# Side-chain replacements in a minibinder against RsmD

A surface that mixes greasy and polar groups poses a double problem: a binder must cover the hydrophobic side chains while giving partners to the charges and amides that it takes away from water. The site considered here was such a surface, made of helix, strand and loop. It belongs to the bacterial 16S rRNA (guanine(966)-N(2))-methyltransferase RsmD, and the binder was a helical miniprotein of 63 residues.

Target sequence: MRIIAGELRGRRLHRLEGKQTRPTSDRLRETIFNILSFRTRQAVVLDLFAGTGAMAIEALSRGAESAVLVDDSAQAISLIIQNIRAFSLEKKTRVQKWDIAQNLNFLRHDRPLFNLVFMDPPYNRNMIGPTLHHLLQSASLAAQACIVVEHSVLEPICFDHPEFELYDQRTYGKTKVSFLSFNPSWPLGHDQA

Starting binder sequence: MKEKFKELWKELKEDEEWAIYLGELKEPETAEEAYDAVSDDPNDVAQFIQYMDFMVEEKKKLQ

Predicted complex (target, then binder):
């Protein structure tokens, strides 16, 4: 696994033992970032279920301003720290071990607000809807934030939150990548929170 | 729980390379202030203590 483009192009990531069979392929990551195009420039990134940190680190390599990387696995967090240090990204990153399934409350005071979010939850565990709910409750998303969800073709994108809009979806074998936008119900804010 | 939080917070805060992992909790000047700011929910406080404990152990491994 390696960084594909930008300042860190060609650099290799430290790998998770026992989880190497599930990471996003280099080819799929390249395709995702080609679709994102200029959205990575100066992006404020949130990487949920970050694993190796590949998605956030790729975004940083392509000009993202900062990233918060979240995973509930001690092994993932240790690996992410090793990768962050290997690439000298400490000043642009925060790493957080947190049980995303419970909530995302630790994000409520983070600034600036996130405008690019990656979600690669464990497949077929019904985690997409609850995680989107936790994102809403955290009040941590900028208007028009892009949320990129990697999921199984067997697990359709299904959510009951009108603030999120599915605007693109691509299929790559058994994997789908869904692109959502966050549109707060009251962008002027004068009637509702 | 409070004394463990303060101990871990101080260890991370005093090291500039590791203080960034406190996020907003690096802003308070004292461990007492940081503890009071973390959350009203004891489960979130416990999660943050576990996180800081893990980060202190990672700091030891990498030094």
């Amino acid at each position: 696994m390696r960084i594909i483009a930008g300042e860190l192009r060609g650099r290799r990531l430290h790998r998770l033992e026992g989880k190497q069979t599930r990471p996003t392929s280099d080819r799929l990551r390249e395709t995702i970032f080609n679709i994102l195009s200029f959205r990575t420039r100066q992006a404020v990134v949130l990487d949920l279920f970050a694993g190796t940190g590949a998605m956030a680190i790729e975004a940083l390599s392509r000009g993202a301003e900062s990233a918060v990387l979240v995973d509930d696995s001690a092994q993932a967090i240790s690996l992410i720290i090793q990768n962050i240090r290997a690439f000298s990204l400490e000043k642009k990153t925060r790493v957080q071990k947190w049980d995303i399934a419970q909530n995302l409350n630790f994000l409520r005071h983070d600034r600036p607000l996130f405008n690019l979010v990656f979600m690669d939850p464990p497949y077929n565990r019904n985690m997409i809807g609850p995680t989107l709910h936790h994102l809403l409750q955290s009040a941590s998303l900028a208007a028009q934030a892009c949320i990129v969800v990697e999921h199984s073709v067997l697990e359709p994108i299904c959510f009951d939150h009108p603030e999120f809009e599915l605007y693109d979806q691509r299929t790559y074998g058994k994997t789908k990548v869904s692109f959502l936008s966050f549109n707060p119900s009251w962008p002027l804010g004068h009637d509702q929170a | 729980m409070k004394e463990k939080f303060k101990e871990l917070w101080k260890e991370l805060k005093e090291d500039e390379e590791w203080a960034i992992y406190l996020g907003e909790l690096k802003e308070p000047e004292t461990a007492e202030e940081a503890y009071d700011a973390v959350s009203d929910d004891p489960n979130d406080v416990a999660q943050f203590i576990q996180y800081m404990d893990f980060m202190v152990e990672e700091k030891k491994k990498l030094q």

Every complex described here was modeled, and the binding outcomes were predicted from those models, not measured. Each design was made from the best design so far and compared with it. The starting binder, which first held that role, had no reliable placement on the target, so its residues had no assignable contacts.

## The binder's second and fourth helices and nearby loops

The first design changed Ile20 to Gln in the binder's second helix. Predicted binding stayed about level, and the replacement was not kept. The new amide formed a hydrogen bond to the backbone of target Glu90, which an isoleucine side chain cannot do, but that bond may only have repaid the cost of shedding water.

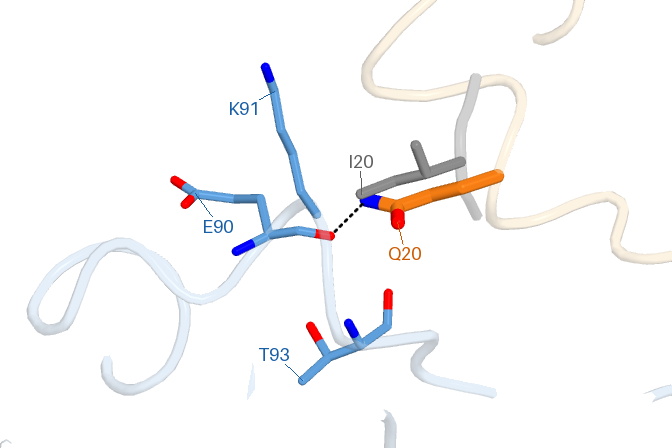
Binder Ile20 to Gln, with the old side chain in gray, the new one in orange, and target Glu90, Lys91 and Thr93 in blue. These views use one predicted model apiece and draw its polar contacts as dashes; some don't hold up in repeat predictions, and the text doesn't count them.

In the fourth helix, Gln47 to Leu exchanged an amide for a hydrocarbon of similar size. This was predicted to diminish binding. The binder still lacked a dependable pose, so the loss of hydrogen-bonding ability was only a possible cause.

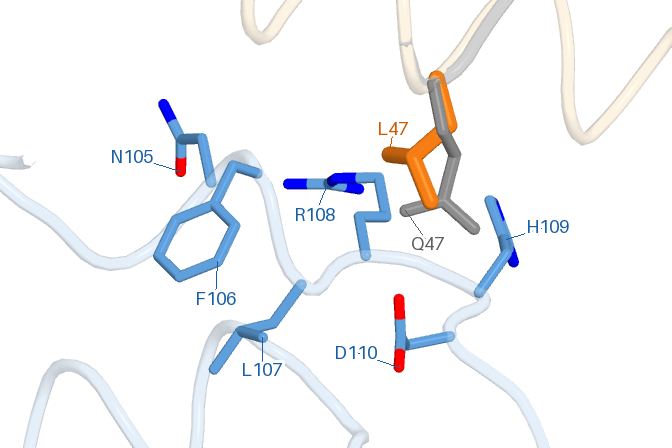
Binder Gln47 to Leu, with target residues Asn105 through Asp110.

The next design combined Gly23 to Trp, in a binder loop, with Gln47 to Trp. Together they were predicted to diminish binding. The added aromatic surface produced no settled complex, and the effects of the two replacements could not be separated.

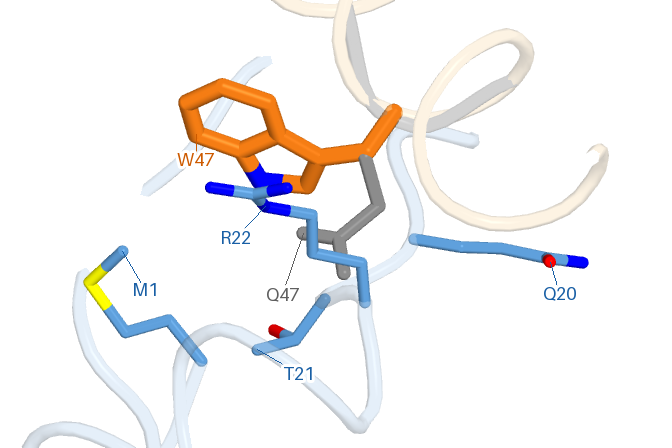
Binder Gln47 to Trp, with target Met1, Gln20, Thr21 and Arg22.

Asp44 to Phe put an aromatic ring in place of a short carboxylate early in the fourth helix. Modeled binding diminished. With the binder's position unresolved, no contacts could explain the result.

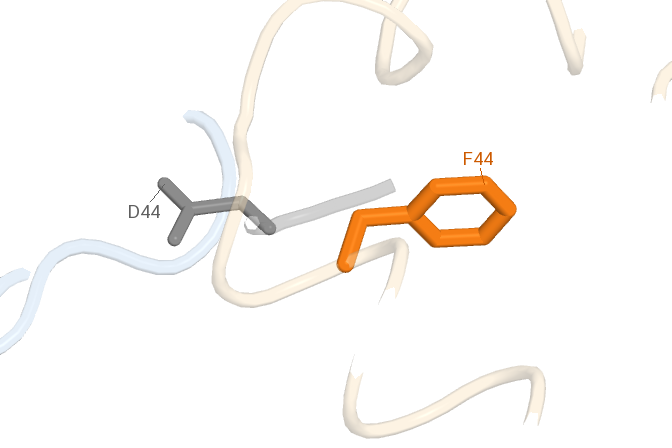
Binder Asp44 to Phe, with no target residue near enough to be drawn.

Two turns along that helix, Tyr51 to Ile traded a phenol for a branched aliphatic group. The prediction was for diminished binding. No trustworthy pose emerged, though the ring or its hydroxyl may have supplied something that isoleucine could not.

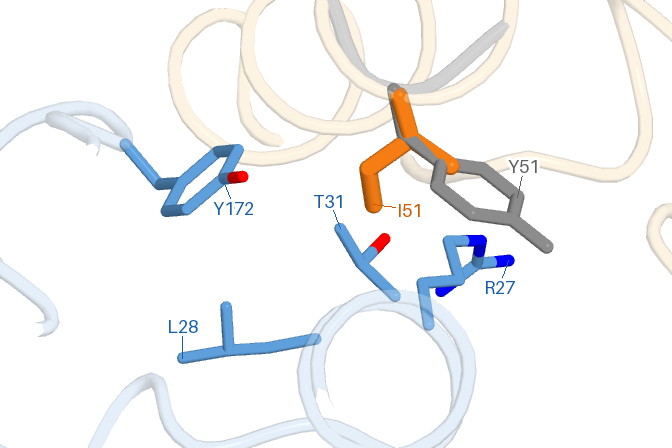
Binder Tyr51 to Ile, with target Arg27, Leu28, Thr31 and Tyr172.

Ser39 to Lys placed a long, positively charged side chain in the loop before the fourth helix. It left predicted binding essentially unchanged, and the starting binder remained the best design so far. The lysine found no consistent partner on the target, which probably accounted for its neutrality.

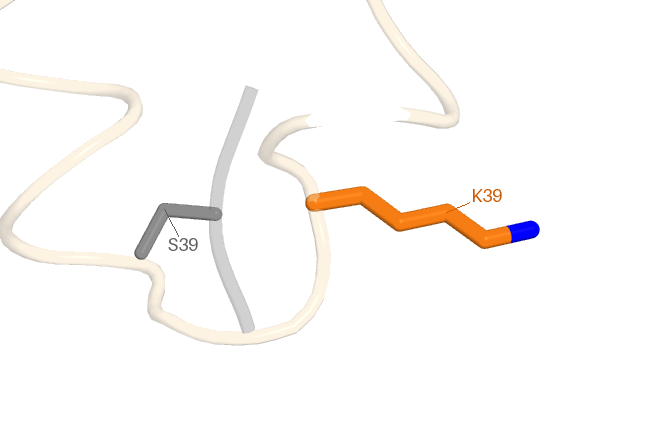
Binder Ser39 to Lys, with no target residue within drawing range.

## The target's strand and neighboring helix

Two replacements were made together in the binder's fourth helix, Phe48 to Trp and Glu58 to Leu, at positions with no assignable contacts in the starting binder. The pair was predicted to boost binding, and this became the best design so far. The binder now had a defined pose, with Trp48 lying against target Gln96 and Trp98, and Leu58 against target Ile81. The indole plausibly offered a broader packing face, while leucine suited a hydrophobic neighbor better than a carboxylate would. Neither was tried alone, so the credit belonged to the pair.

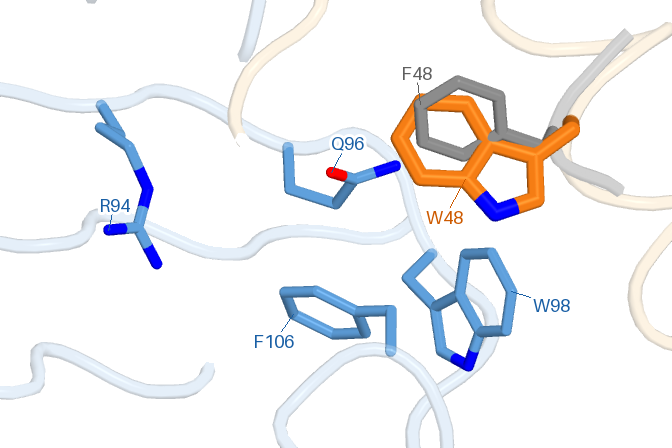
Binder Phe48 to Trp, with target Arg94, Gln96, Trp98 and Phe106.

On this background, Gln47 to Gly removed a side chain that rested on target Trp98 and Asp99 and hydrogen-bonded to Gln102 and the Asp99 backbone. Binding was predicted to diminish sharply. The defined pose disappeared, probably because glycine could provide neither the packing nor the hydrogen bonds, and it may also have loosened the helix. The earlier leucine result fitted a need for the amide as well as for bulk.

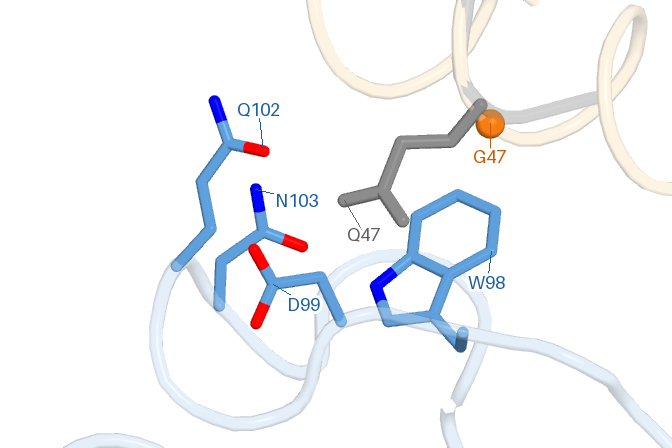
Binder Gln47 to Gly, with target Trp98, Asp99, Gln102 and Asn103.

Phe54 to Lys altered a binder residue that touched Ala74, Ile77 and Ser78 on the target helix and Lys97 on the strand. Computed binding diminished greatly, and the binder could no longer be placed with confidence. A positive charge was likely costly on this largely nonpolar patch, especially beside the target's own lysine.

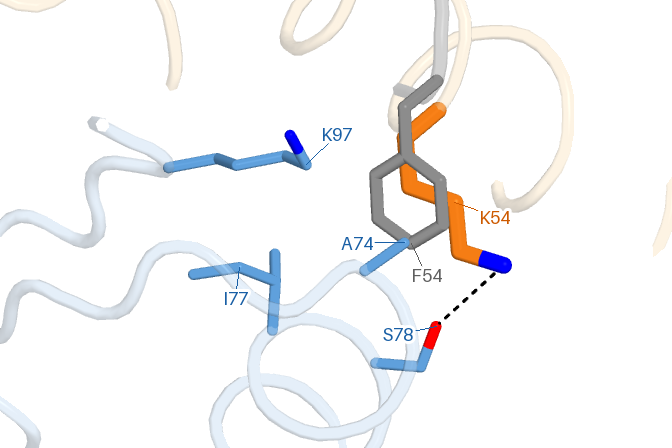
Binder Phe54 to Lys, with target Ala74, Ile77, Ser78 and Lys97.

Gln50 to Asp introduced a negative charge at a fourth-helix position that had made no lasting contact with the target. The replacement was predicted to boost binding and was carried forward. Asp50 formed a salt bridge with target Lys97, so the gain probably came from turning an unengaged side chain into a complementary charge.

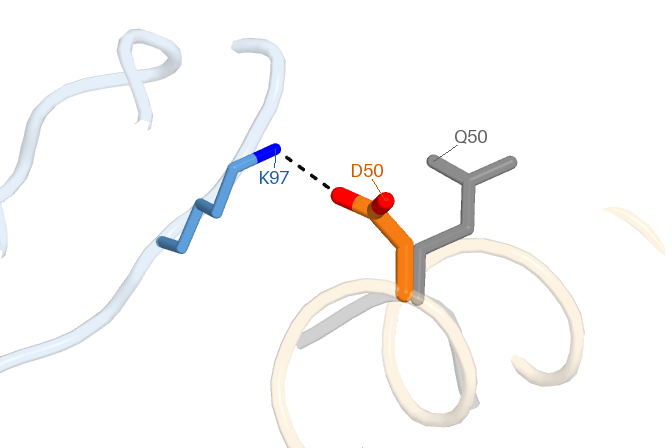
Binder Gln50 to Asp, with target Lys97.

## Around target Glu90 and Asn105

One design joined Ile20 to His with Asp41 to Lys. The binder's isoleucine had leaned on target Glu90, while its loop aspartate had only grazed target Asn105. The combination was predicted to diminish binding severely, and it left no credible pose. Histidine may have packed less well, or the charge reversal may have disturbed the loop, but neither explanation was isolated.

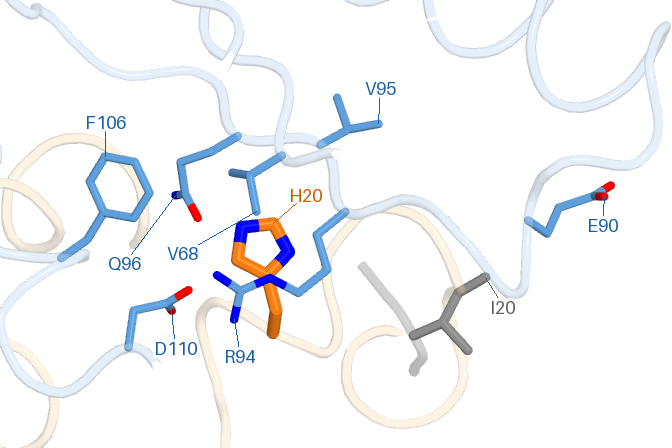
Binder Ile20 to His, with target residues including Glu90, Arg94, Val95 and Gln96.

Asp44 to Leu kept roughly the shape of a side chain that sat against target Trp98 and Asn105 and hydrogen-bonded to Asn103 and Asn105. Predicted binding diminished steeply, and the binder's placement became uncertain. A leucine side chain cannot accept hydrogen bonds from the target's amides. Neither could the phenylalanine tried earlier, which suggested that this position depended on its polar contacts.

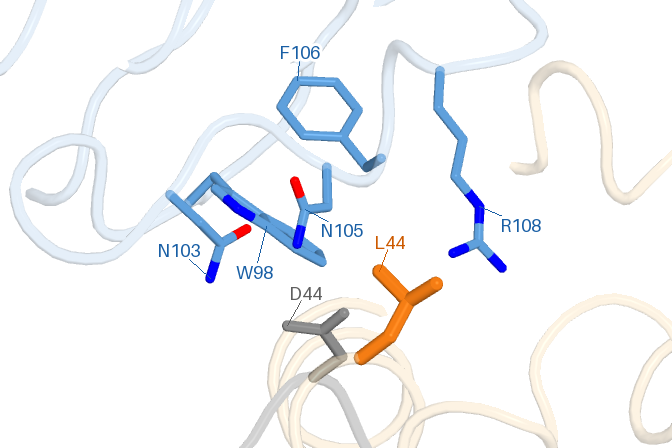
Binder Asp44 to Leu, with target Trp98, Asn103, Asn105, Phe106 and Arg108.

## The target helix around Ile81 and the binder's loops

Phe54 to Val shrank a hydrophobic side chain that, in the best design so far, covered target Ala74, Ile77 and Ser78. A boost in binding was predicted, and valine was retained. Val54 met target Ala74 and Lys97, and new packing appeared elsewhere: binder Asp50 against target Lys97, binder Tyr51 against target Val95, and binder Leu58 against target Ser78. The smaller residue may have let the whole helix settle closer while, unlike lysine, keeping the patch nonpolar.

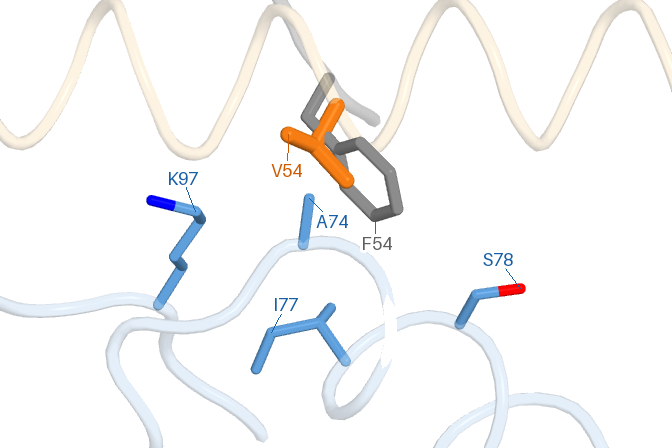
Binder Phe54 to Val, with target Ala74, Ile77, Ser78 and Lys97.

Asp41 to Asn was then paired with Met55 to Trp. The aspartate had brushed target Asn105, and the methionine, in the fourth helix, had pressed against target Ile81. This design was predicted to diminish binding greatly and gave no reliable complex. A rigid indole may have crowded the target helix, although the lost charge at binder position 41 could also have contributed.

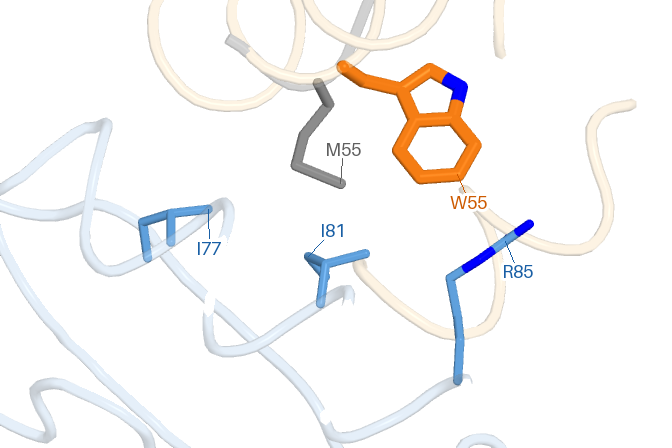
Binder Met55 to Trp, with target Ile77, Ile81 and Arg85.

In the binder's second helix, Tyr21 to Val removed a ring that lay against target Ile81. Binding was expected to diminish by a wide margin. Valine made only a glancing contact with target Val95 and was apparently too short to reach Ile81. An aromatic-to-valine exchange had suited position 54, but here the ring's reach seemed necessary.

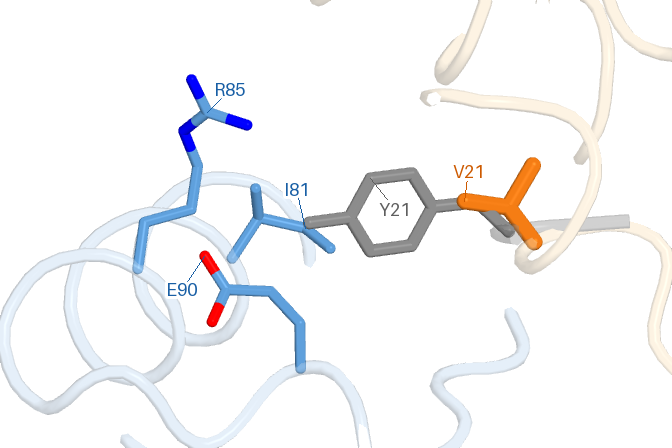
Binder Tyr21 to Val, with target Ile81, Arg85 and Glu90.

Glu24 to Arg and Asp41 to Tyr together replaced two acidic loop residues of the binder. Glu24 had no regular partner on the target, and Asp41 lightly touched target Asn105. Modeled binding diminished heavily, and no dependable pose remained. The sparse original contacts did not explain so large an effect. All three designs that altered Asp41 fared much worse, hinting at a role in loop shape or overall charge, but each also carried another replacement.

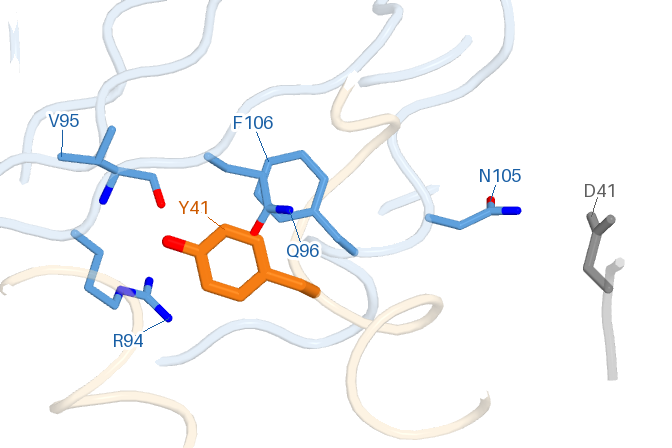
Binder Asp41 to Tyr, with target Arg94, Val95, Gln96, Asn105 and Phe106.

Met55 to Leu put a shorter, branched side chain where methionine had rested on target Ile81. It was predicted to boost binding and was kept. Leu55 itself only skimmed Ile81, while packing against target Val95 passed from binder Tyr51 to binder Tyr21. These contacts did not clearly account for the gain. Leucine's compactness and lower flexibility may have helped the two binder helices sit together on the target.

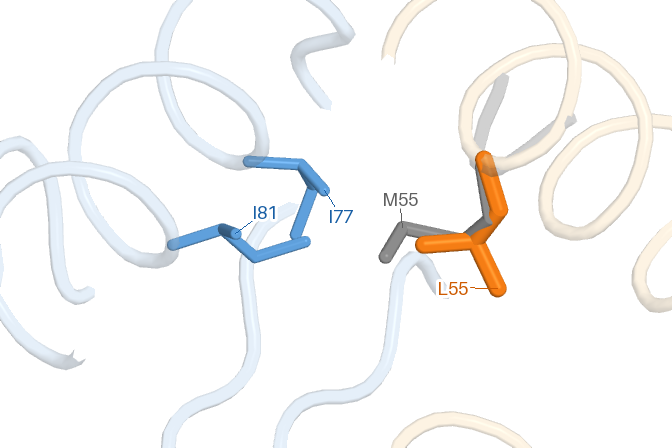
Binder Met55 to Leu, with target Ile77 and Ile81.

## The whole interface

The best design overall carried Phe48 to Trp, Gln50 to Asp, Phe54 to Val, Met55 to Leu and Glu58 to Leu. Together these were predicted to boost binding far above that of the starting binder, and the interface was modeled with confidence.

Final binder sequence: MKEKFKELWKELKEDEEWAIYLGELKEPETAEEAYDAVSDDPNDVAQWIDYMDVLVELKKKLQ

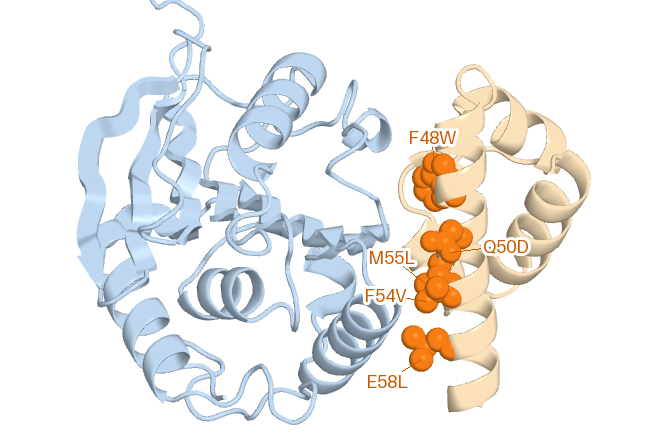
The whole final complex, with the target in pale blue, the binder in pale orange, and side chains that differ from the start as orange spheres.

The predictions favored a binder whose fourth helix carried most of the interface and ran from polar to hydrophobic along its length. At the polar end they favored hydrogen-bonding side chains: Asp44 for target Asn103 and Asn105, and Gln47 for the backbone of target Asp99, with both also lying against target Trp98. In the middle, the acidic Asp50 paired with target Lys97, flanked by aromatic residues. Trp48 covered target Gln96 and Trp98, while Tyr51 met target Ile77, Gln96 and Lys97 and hydrogen-bonded to the Val95 backbone.

Facing the target helix from Ala74 to Ile81, the models preferred modest aliphatic residues, namely Val54, Leu55 and Leu58, although Leu58 was only introduced alongside Trp48. The binder's second helix added the long ring of Tyr21 against target Ile81 and Val95, and Ile20 against target Glu90. Nearby, binder Glu17 formed a salt bridge with target Arg85 that no replacement tested.

The predictions disfavored removing the polar groups at binder positions 44 and 47, placing a positive charge at 54, and trading the tyrosines at 21 and 51 for smaller aliphatic residues. Less certainly, because the evidence came from paired replacements, they also argued against a bulky ring at 55 and against giving up Asp41.